# Mutating a minibinder against a Pasteurellaceae phage protein

The target is a phage protein from Pasteurellaceae.

Target sequence: MYQIRIKHQNGKIEMLTAESQESALAKAQQIKARHDCIIAINPTSKTICELVFVYSNGEQEDVGEYYSLKDAIKAKEQAKNRIGKADILGRVLSAVSIIKKDCL

Starting binder: MKLWSGEEEPSSIVPLNEKIKVGNLIVNILEVRRRLDKRRNEYEVIVKIEFNYGGRPEIVHKLFRVPKGEDMEKIVERKVEEFIRELQ

Predicted starting complex, target first:
Amino acid sequence: MYQIRIKHQNGKIEMLTAESQESALAKAQQIKARHDCIIAINPTSKTICELVFVYSNGEQEDVGEYYSLKDAIKAKEQAKNRIGKADILGRVLSAVSIIKKDCL
Amino acid sequence: MKLWSGEEEPSSIVPLNEKIKVGNLIVNILEVRRRLDKRRNEYEVIVKIEFNYGGRPEIVHKLFRVPKGEDMEKIVERKVEEFIRELQ
Repeated sequence: MYQIRIKHQNGKIEMLTAESQESALAKAQQIKARHDCIIAINPTSKTICELVFVYSNGEQEDVGEYYSLKDAIKAKEQAKNRIGKADILGRVLSAVSIIKKDCL
Repeated sequence: MKLWSGEEEPSSIVPLNEKIKVGNLIVNILEVRRRLDKRRNEYEVIVKIEFNYGGRPEIVHKLFRVPKGEDMEKIVERKVEEFIRELQ
């Protein structure tokens, strides 16, 4: 569950919800396309999953935060086709890992 | 750029789609994610950016920390500029 908070140019705040991070971002993009506003998407879950890229040289990079294991797994699966390929900095991706944190 | 401010939300995702020019590249700042780390009195920040590099669209995430009370918008822009200049 995600809360979408929209601050309009006149200072009014509108609130929407979405069931997934992807849906929340899609709704936010649609609204920003039609209105001059600031949008914040706030997860209601206390679960934090970090997506970590592990490179063949031993370097690691946090590349995303997800607020459910389901969303983190989806992002990991989408990233798997990059394993074995160099990134823009020339680093070869060796693995994609999810680190679950218990706090929020 | 304008980011949502508020201490009652420990985590937020702010979709932006704001373009900045850094040297010869136009960089679209797609979103800023931040999480308050109360122990350190800092935000952990992930900025998602999009730009064309070598004829290909690239999407990159940059992670950094911003002390609470600092100008988040200015620091985000600076970090993006620093990264892009390192590519060039």

Nothing here was measured: every structure and every effect on binding is a computed prediction.

## The binder's N-terminal loop and sheet

With Glu9Arg, Leu63Asp and Phe83Asn, the binder is predicted to bind less tightly than the starting design, our first incumbent. Glu9, in the N-terminal loop, forms a salt bridge with target Arg5, while Leu63 in strand 5 and Phe83 in the helix contribute little contact. The mutant has no reliable pose. Setting arginine against arginine is a plausible cause, though not an isolated one.

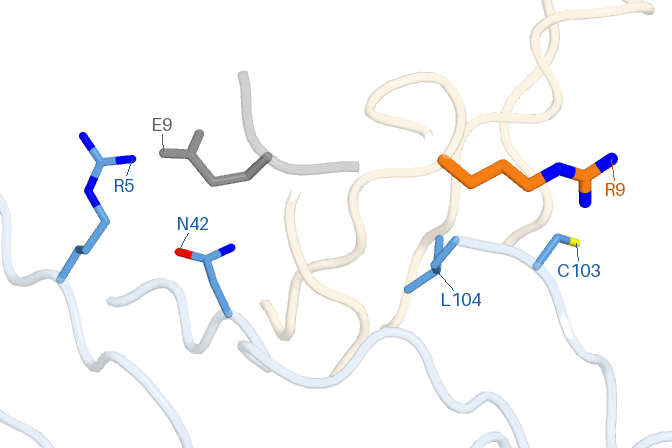
Glu9Arg overlaid on the incumbent's pose near target Arg5 and Asn42, with the old side chain gray, the new one orange and target residues blue. The close-ups each come from a single predicted structure, whose polar contacts are dashed; the text follows the consensus of the predictions, so the two can differ.

Once Trp4Pro, Gly6Lys and His61Asp are made, the binder is expected to grip more loosely than the incumbent. In the loop, Trp4 spreads over two target strands, at Arg5 to Lys7 and Ile38 to Ala40, whereas Gly6 has no steady partner. His61, in strand 5, rests on target Val63. No dependable pose emerges, and I suspect chiefly the loss of the broad indole ring.

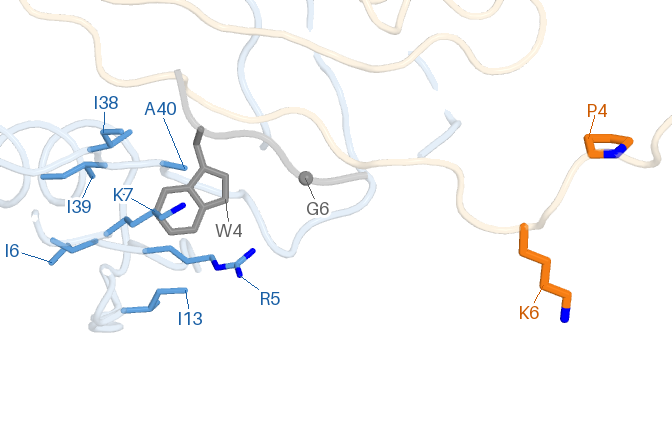
Trp4Pro and Gly6Lys overlaid on the incumbent's pose near target Arg5 to Lys7 and Ile38 to Ala40.

The Glu9Leu, Arg33Ser, Glu44Phe mutant has a tighter predicted grip and becomes the incumbent. Leu9 gives up the salt bridge but still touches target Asn42, and Ser33, in strand 3, drops arginine's hydrogen bond to the backbone of target Glu65. In strand 4, Glu44 sat close to target Glu50 and Glu65; Phe44 instead lies against Glu65. Relief of that repulsion may explain the gain, but the three mutations share the credit.

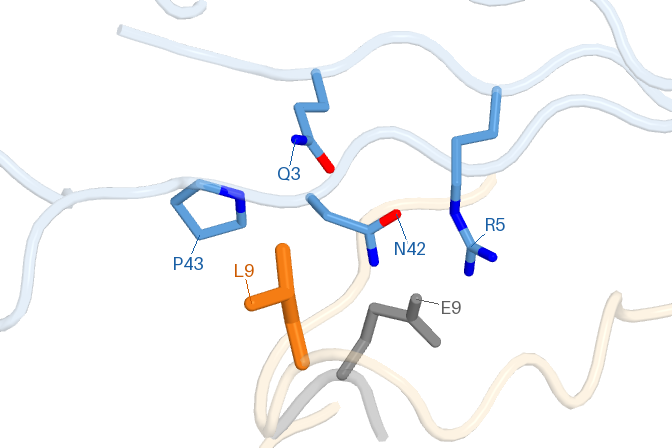
Glu9Leu beside target Arg5, Asn42 and Pro43.

## The central strands

Phe51Glu, set against the incumbent, is predicted to bind far more weakly. Phe51, in strand 4, meets Ile88 in a target loop, and with glutamate the model cannot settle on a pose. A carboxylate is a poor partner for isoleucine, and may also unsettle the binder's own sheet.

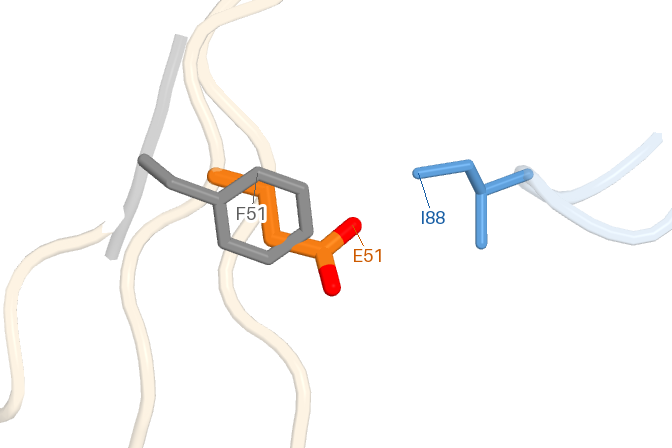
Phe51Glu overlaid on the incumbent's pose beside target Ile88.

Following Arg35Asn, the binder should bind much less tightly, by prediction. From strand 3, Arg35 lies along target Ile48 and forms salt bridges with Glu50 and Glu65. The mutant has no trustworthy pose, presumably because short, neutral asparagine supplies neither the reach nor the charge.

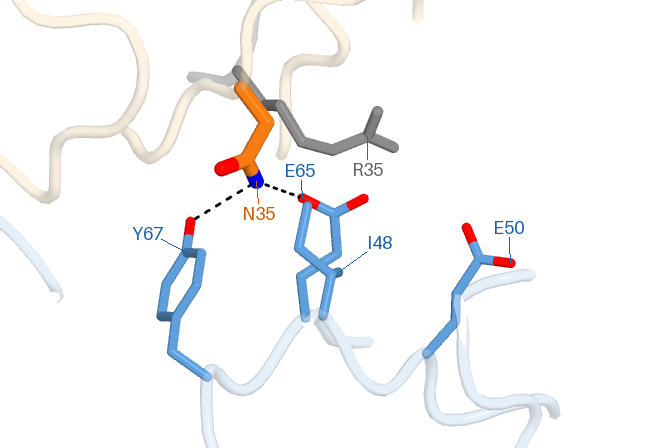
Arg35Asn with target Ile48, Glu50, Glu65 and Tyr67.

## The first strand and other sites

Once Pro15Phe is made, the modelled grip is about as tight as the incumbent's, so proline stays. In strand 1, Pro15 touches target Lys32 and Ile39. Phe15 leans on the target helix at Ala28, Gln29 and Lys32, and having an amide hydrogen, makes a backbone hydrogen bond with Ile39. Binder Val14 loses target Ala40, however, and the gains and losses seem to cancel.

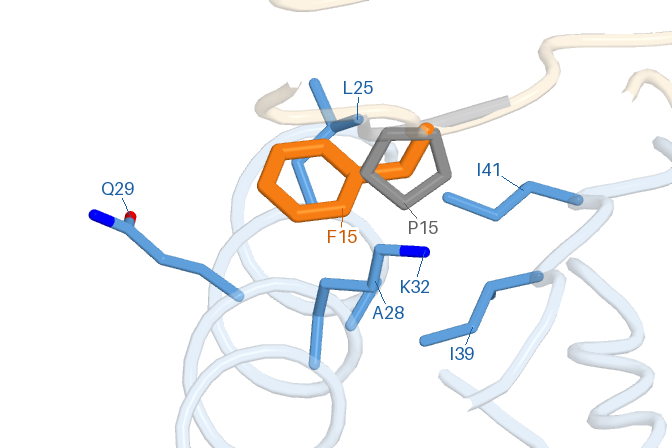
Pro15Phe among target Ala28, Gln29, Lys32 and Ile39.

The Ser11Arg, Lys48Glu, Val60Ala mutant's predicted grip is far looser. Ser11, in strand 1, hydrogen-bonds through its backbone to target Asn42 and sits against Pro43 and Tyr67. Lys48 in strand 4 has no steady contact, and Val60 in strand 5 only grazes target Ile88. The pose becomes uncertain, perhaps because arginine crowds the site at position 11.

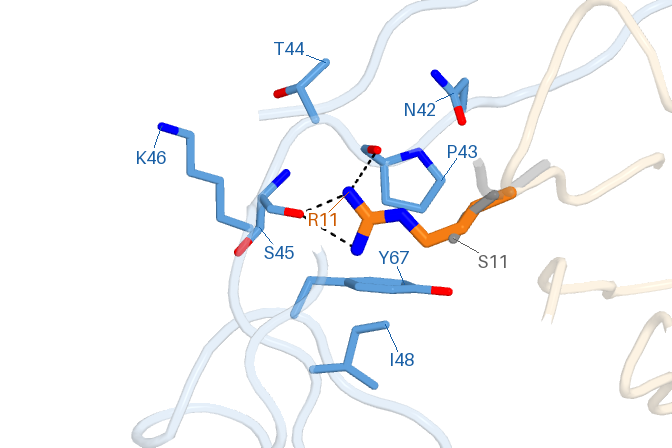
Ser11Arg near target Asn42, Pro43 and Tyr67.

Between the Trp4Tyr, Glu8Ser, Phe83Asp mutant and the incumbent, the mutant is the weaker predicted binder. It docks differently: Tyr4 holds none of tryptophan's contacts, loop position 8 remains free, and Asp83 exchanges a faint touch on target Ile88 for a salt bridge with Lys100, close to the like-charged Asp102. Either the smaller ring or the new charge could drive the shift.

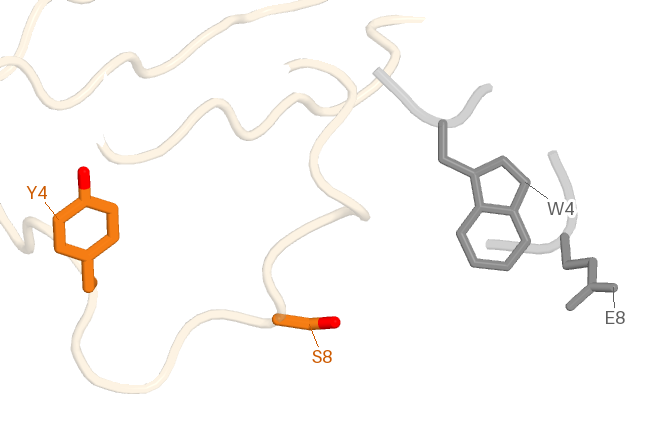
Trp4Tyr and Glu8Ser, with the old binder overlaid on the new pose and no target residue near enough to draw.

Following Ser11Gln, Arg35Gln and Ile46Val, predicted binding is much weaker. These enlarge the residue beside target Pro43, remove the charge facing Glu50 and Glu65, and shorten a strand 4 side chain resting on target Gly64 and Glu65. No convincing pose results. Given Arg35Asn, losing the arginine may be enough.

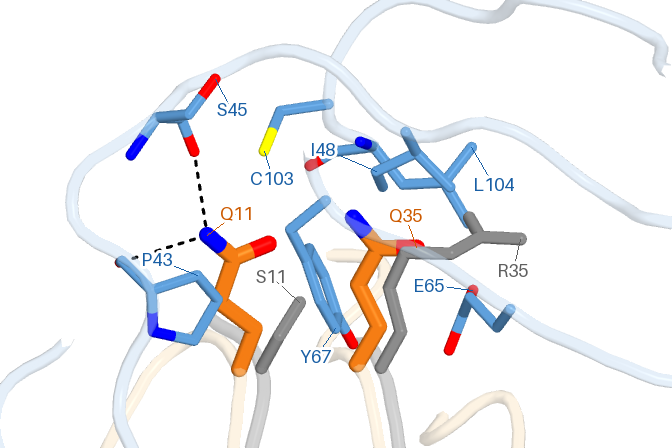
Ser11Gln and Arg35Gln near target Pro43, Ile48, Glu65 and Tyr67.

Once Ile13Val is made, the binder is expected to grip far more loosely. Ile13, in strand 1, touches target Gln21 and pairs its backbone with Ile41. Valine could make the same backbone bond, yet the model finds no firm pose. The extra carbon may fill a snug space, though the contacts hardly explain so large an effect.

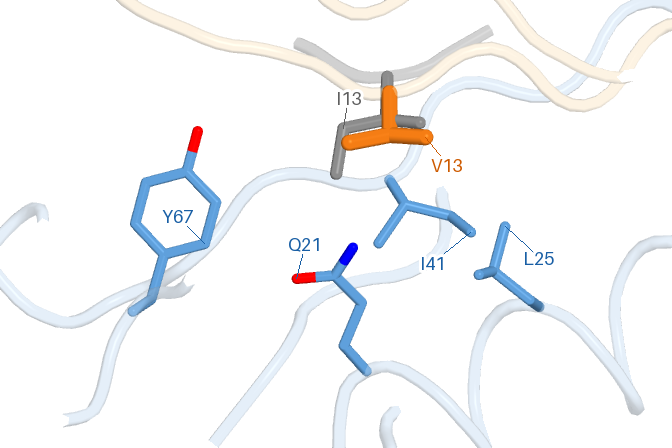
Ile13Val among target Gln21, Leu25, Ile41 and Tyr67.

The Ser11Thr mutant's computed grip is tighter than before, and it becomes the incumbent. Thr11 keeps the backbone bond to target Asn42 and the contacts with Pro43 and Tyr67, while binder Trp4 gains target Ile39 and binder Ile13 gains Tyr67. Threonine favors strand geometry and adds only a methyl, so it may seat this edge better.

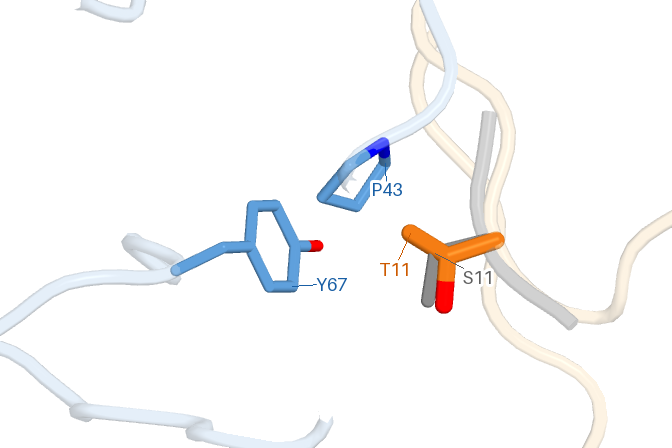
Ser11Thr against target Pro43 and Tyr67.

## Facing the target helix

Against the incumbent, Glu31Tyr is predicted to bind tighter, and it is carried forward. Glu31, in strand 3, only brushes Leu25 on the target helix; Tyr31 lies against it, an aromatic ring probably suiting leucine better than a charge does. Binder Pro15 also gains target Ala28, and binder Arg35 renews its salt bridge with Glu50.

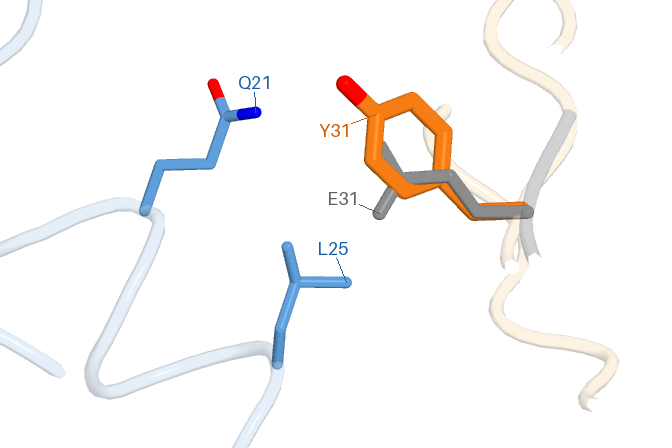
Glu31Tyr beside target Gln21 and Leu25.

Following Pro15Phe in this new background, the binder is predicted to bind about as tightly as the incumbent, which stays. Pro15 now touches target Ala28, Lys32, Ile39 and Ile41. Phenylalanine trades the isoleucine packing for Gln29 and the backbone bond to Ile39, apparently another even exchange.

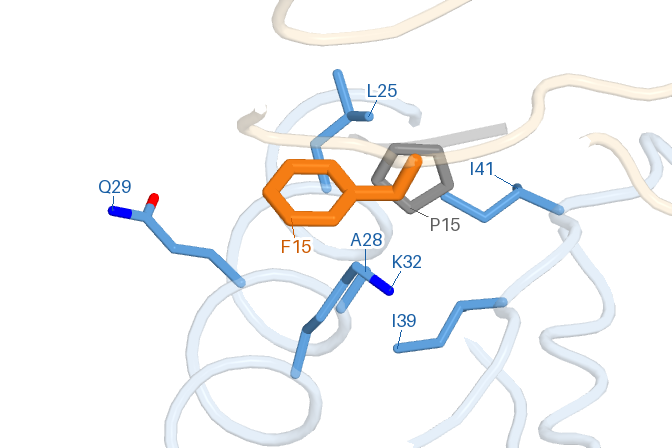
Pro15Phe with target Ala28, Gln29, Lys32, Ile39 and Ile41.

## Across the sheet

Once Leu16Val, Phe51Tyr and Leu63Ile are made, the expected grip is looser. Loop position 16 skims target Lys32 either way. Tyr51 loses target Ile88, as does binder Tyr53, and Ile63 keeps target Val63 but loses Asp62. Binder Glu7 also loses its salt bridge to target Arg5. The added hydroxyl may disturb the Ile88 patch, but no mutation is tested alone.

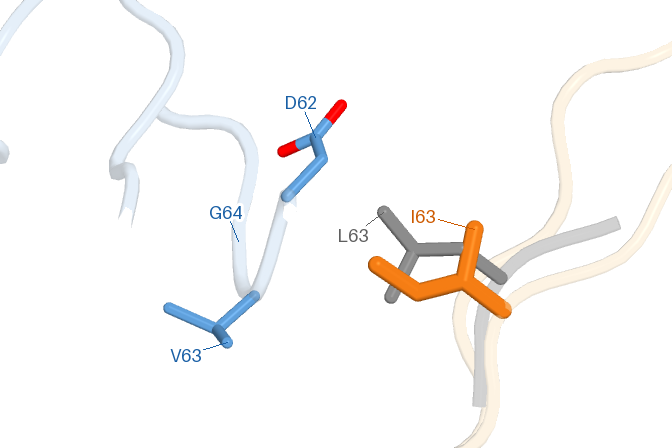
Leu63Ile beside target Asp62, Val63 and Gly64.

The Ile13Ser, Phe51Val, His61Gln mutant has a far looser predicted grip. Ser13 loses target Gln21, Ile41 and Tyr67, along with the backbone pairing, and merely grazes Ile39. Val51 no longer holds target Ile88, and Gln61 only skims Val63, Gly64 and Tyr66. Shrinking two hydrophobic anchors at once probably accounts for the drop.

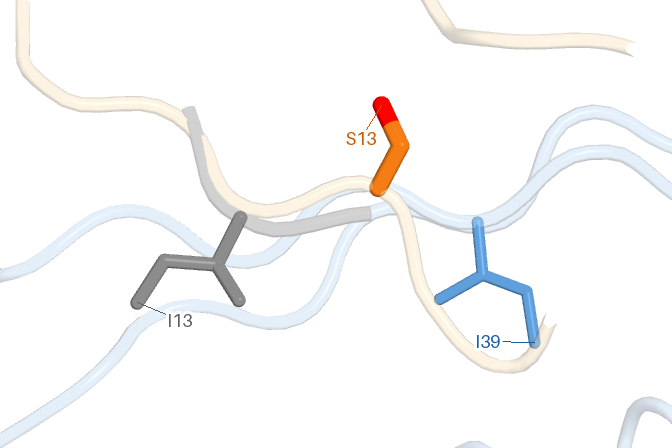
Ile13Ser near target Ile39, with the old binder overlaid on the new pose.

Compared with the incumbent, the Thr11Leu, Asn17Ala, Tyr53Trp mutant is predicted to bind far more weakly. Leu11 keeps threonine's contacts, Ala17 in strand 2 loses a faint touch on target Gln29, and Trp53 in strand 4 has less hold on Ile88 than tyrosine had. Elsewhere, binder Leu9 leaves target Asn42, and binder Arg35 loses its Glu50 salt bridge and its packing against Glu65. The bulkier side chains may nudge the binder out of place.

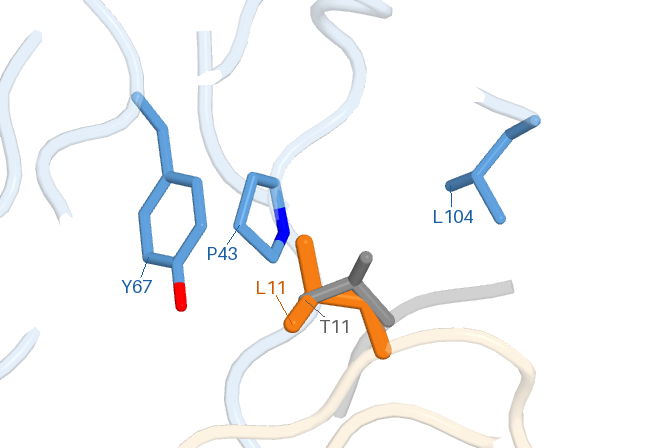
Thr11Leu near target Pro43, Tyr67 and Leu104.

## The resulting complex

The best design carries Glu9Leu, Ser11Thr, Glu31Tyr, Arg33Ser and Glu44Phe. It is predicted to bind far better than the start, with a confidently modelled interface in which Ser33 now hydrogen-bonds to target Tyr67.

Final binder: MKLWSGEELPTSIVPLNEKIKVGNLIVNILYVSRRLDKRRNEYFVIVKIEFNYGGRPEIVHKLFRVPKGEDMEKIVERKVEEFIRELQ

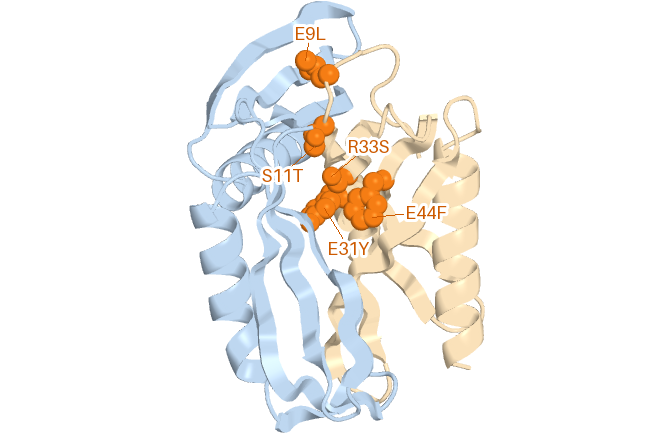
The final complex, with the target pale blue, the binder pale orange and the side chains that differ from the start as orange spheres.

## What this target wants

The predictions favor a binder strand laid along target Ile41 and Asn42, with threonine at position 11 and isoleucine at 13. Even valine at 13 is costly, and arginine, glutamine and leucine at 11 all fare badly, though only in combination with other mutations. Position 15 accepts proline or phenylalanine.

Around that strand, they favor Tyr31 against target Leu25, Phe51 with Tyr53 against target Ile88, and, on less direct evidence, Trp4 across the target strands bearing Ile6 and Ile39. Target Glu50 and Glu65 call for arginine at binder position 35 and probably an uncharged residue, such as phenylalanine, at 44.

The things to avoid are shrinking the hydrophobic anchors, removing Arg35 and placing a charge against target Ile88. Like charges opposite target Arg5 or the two glutamates also look unfavorable.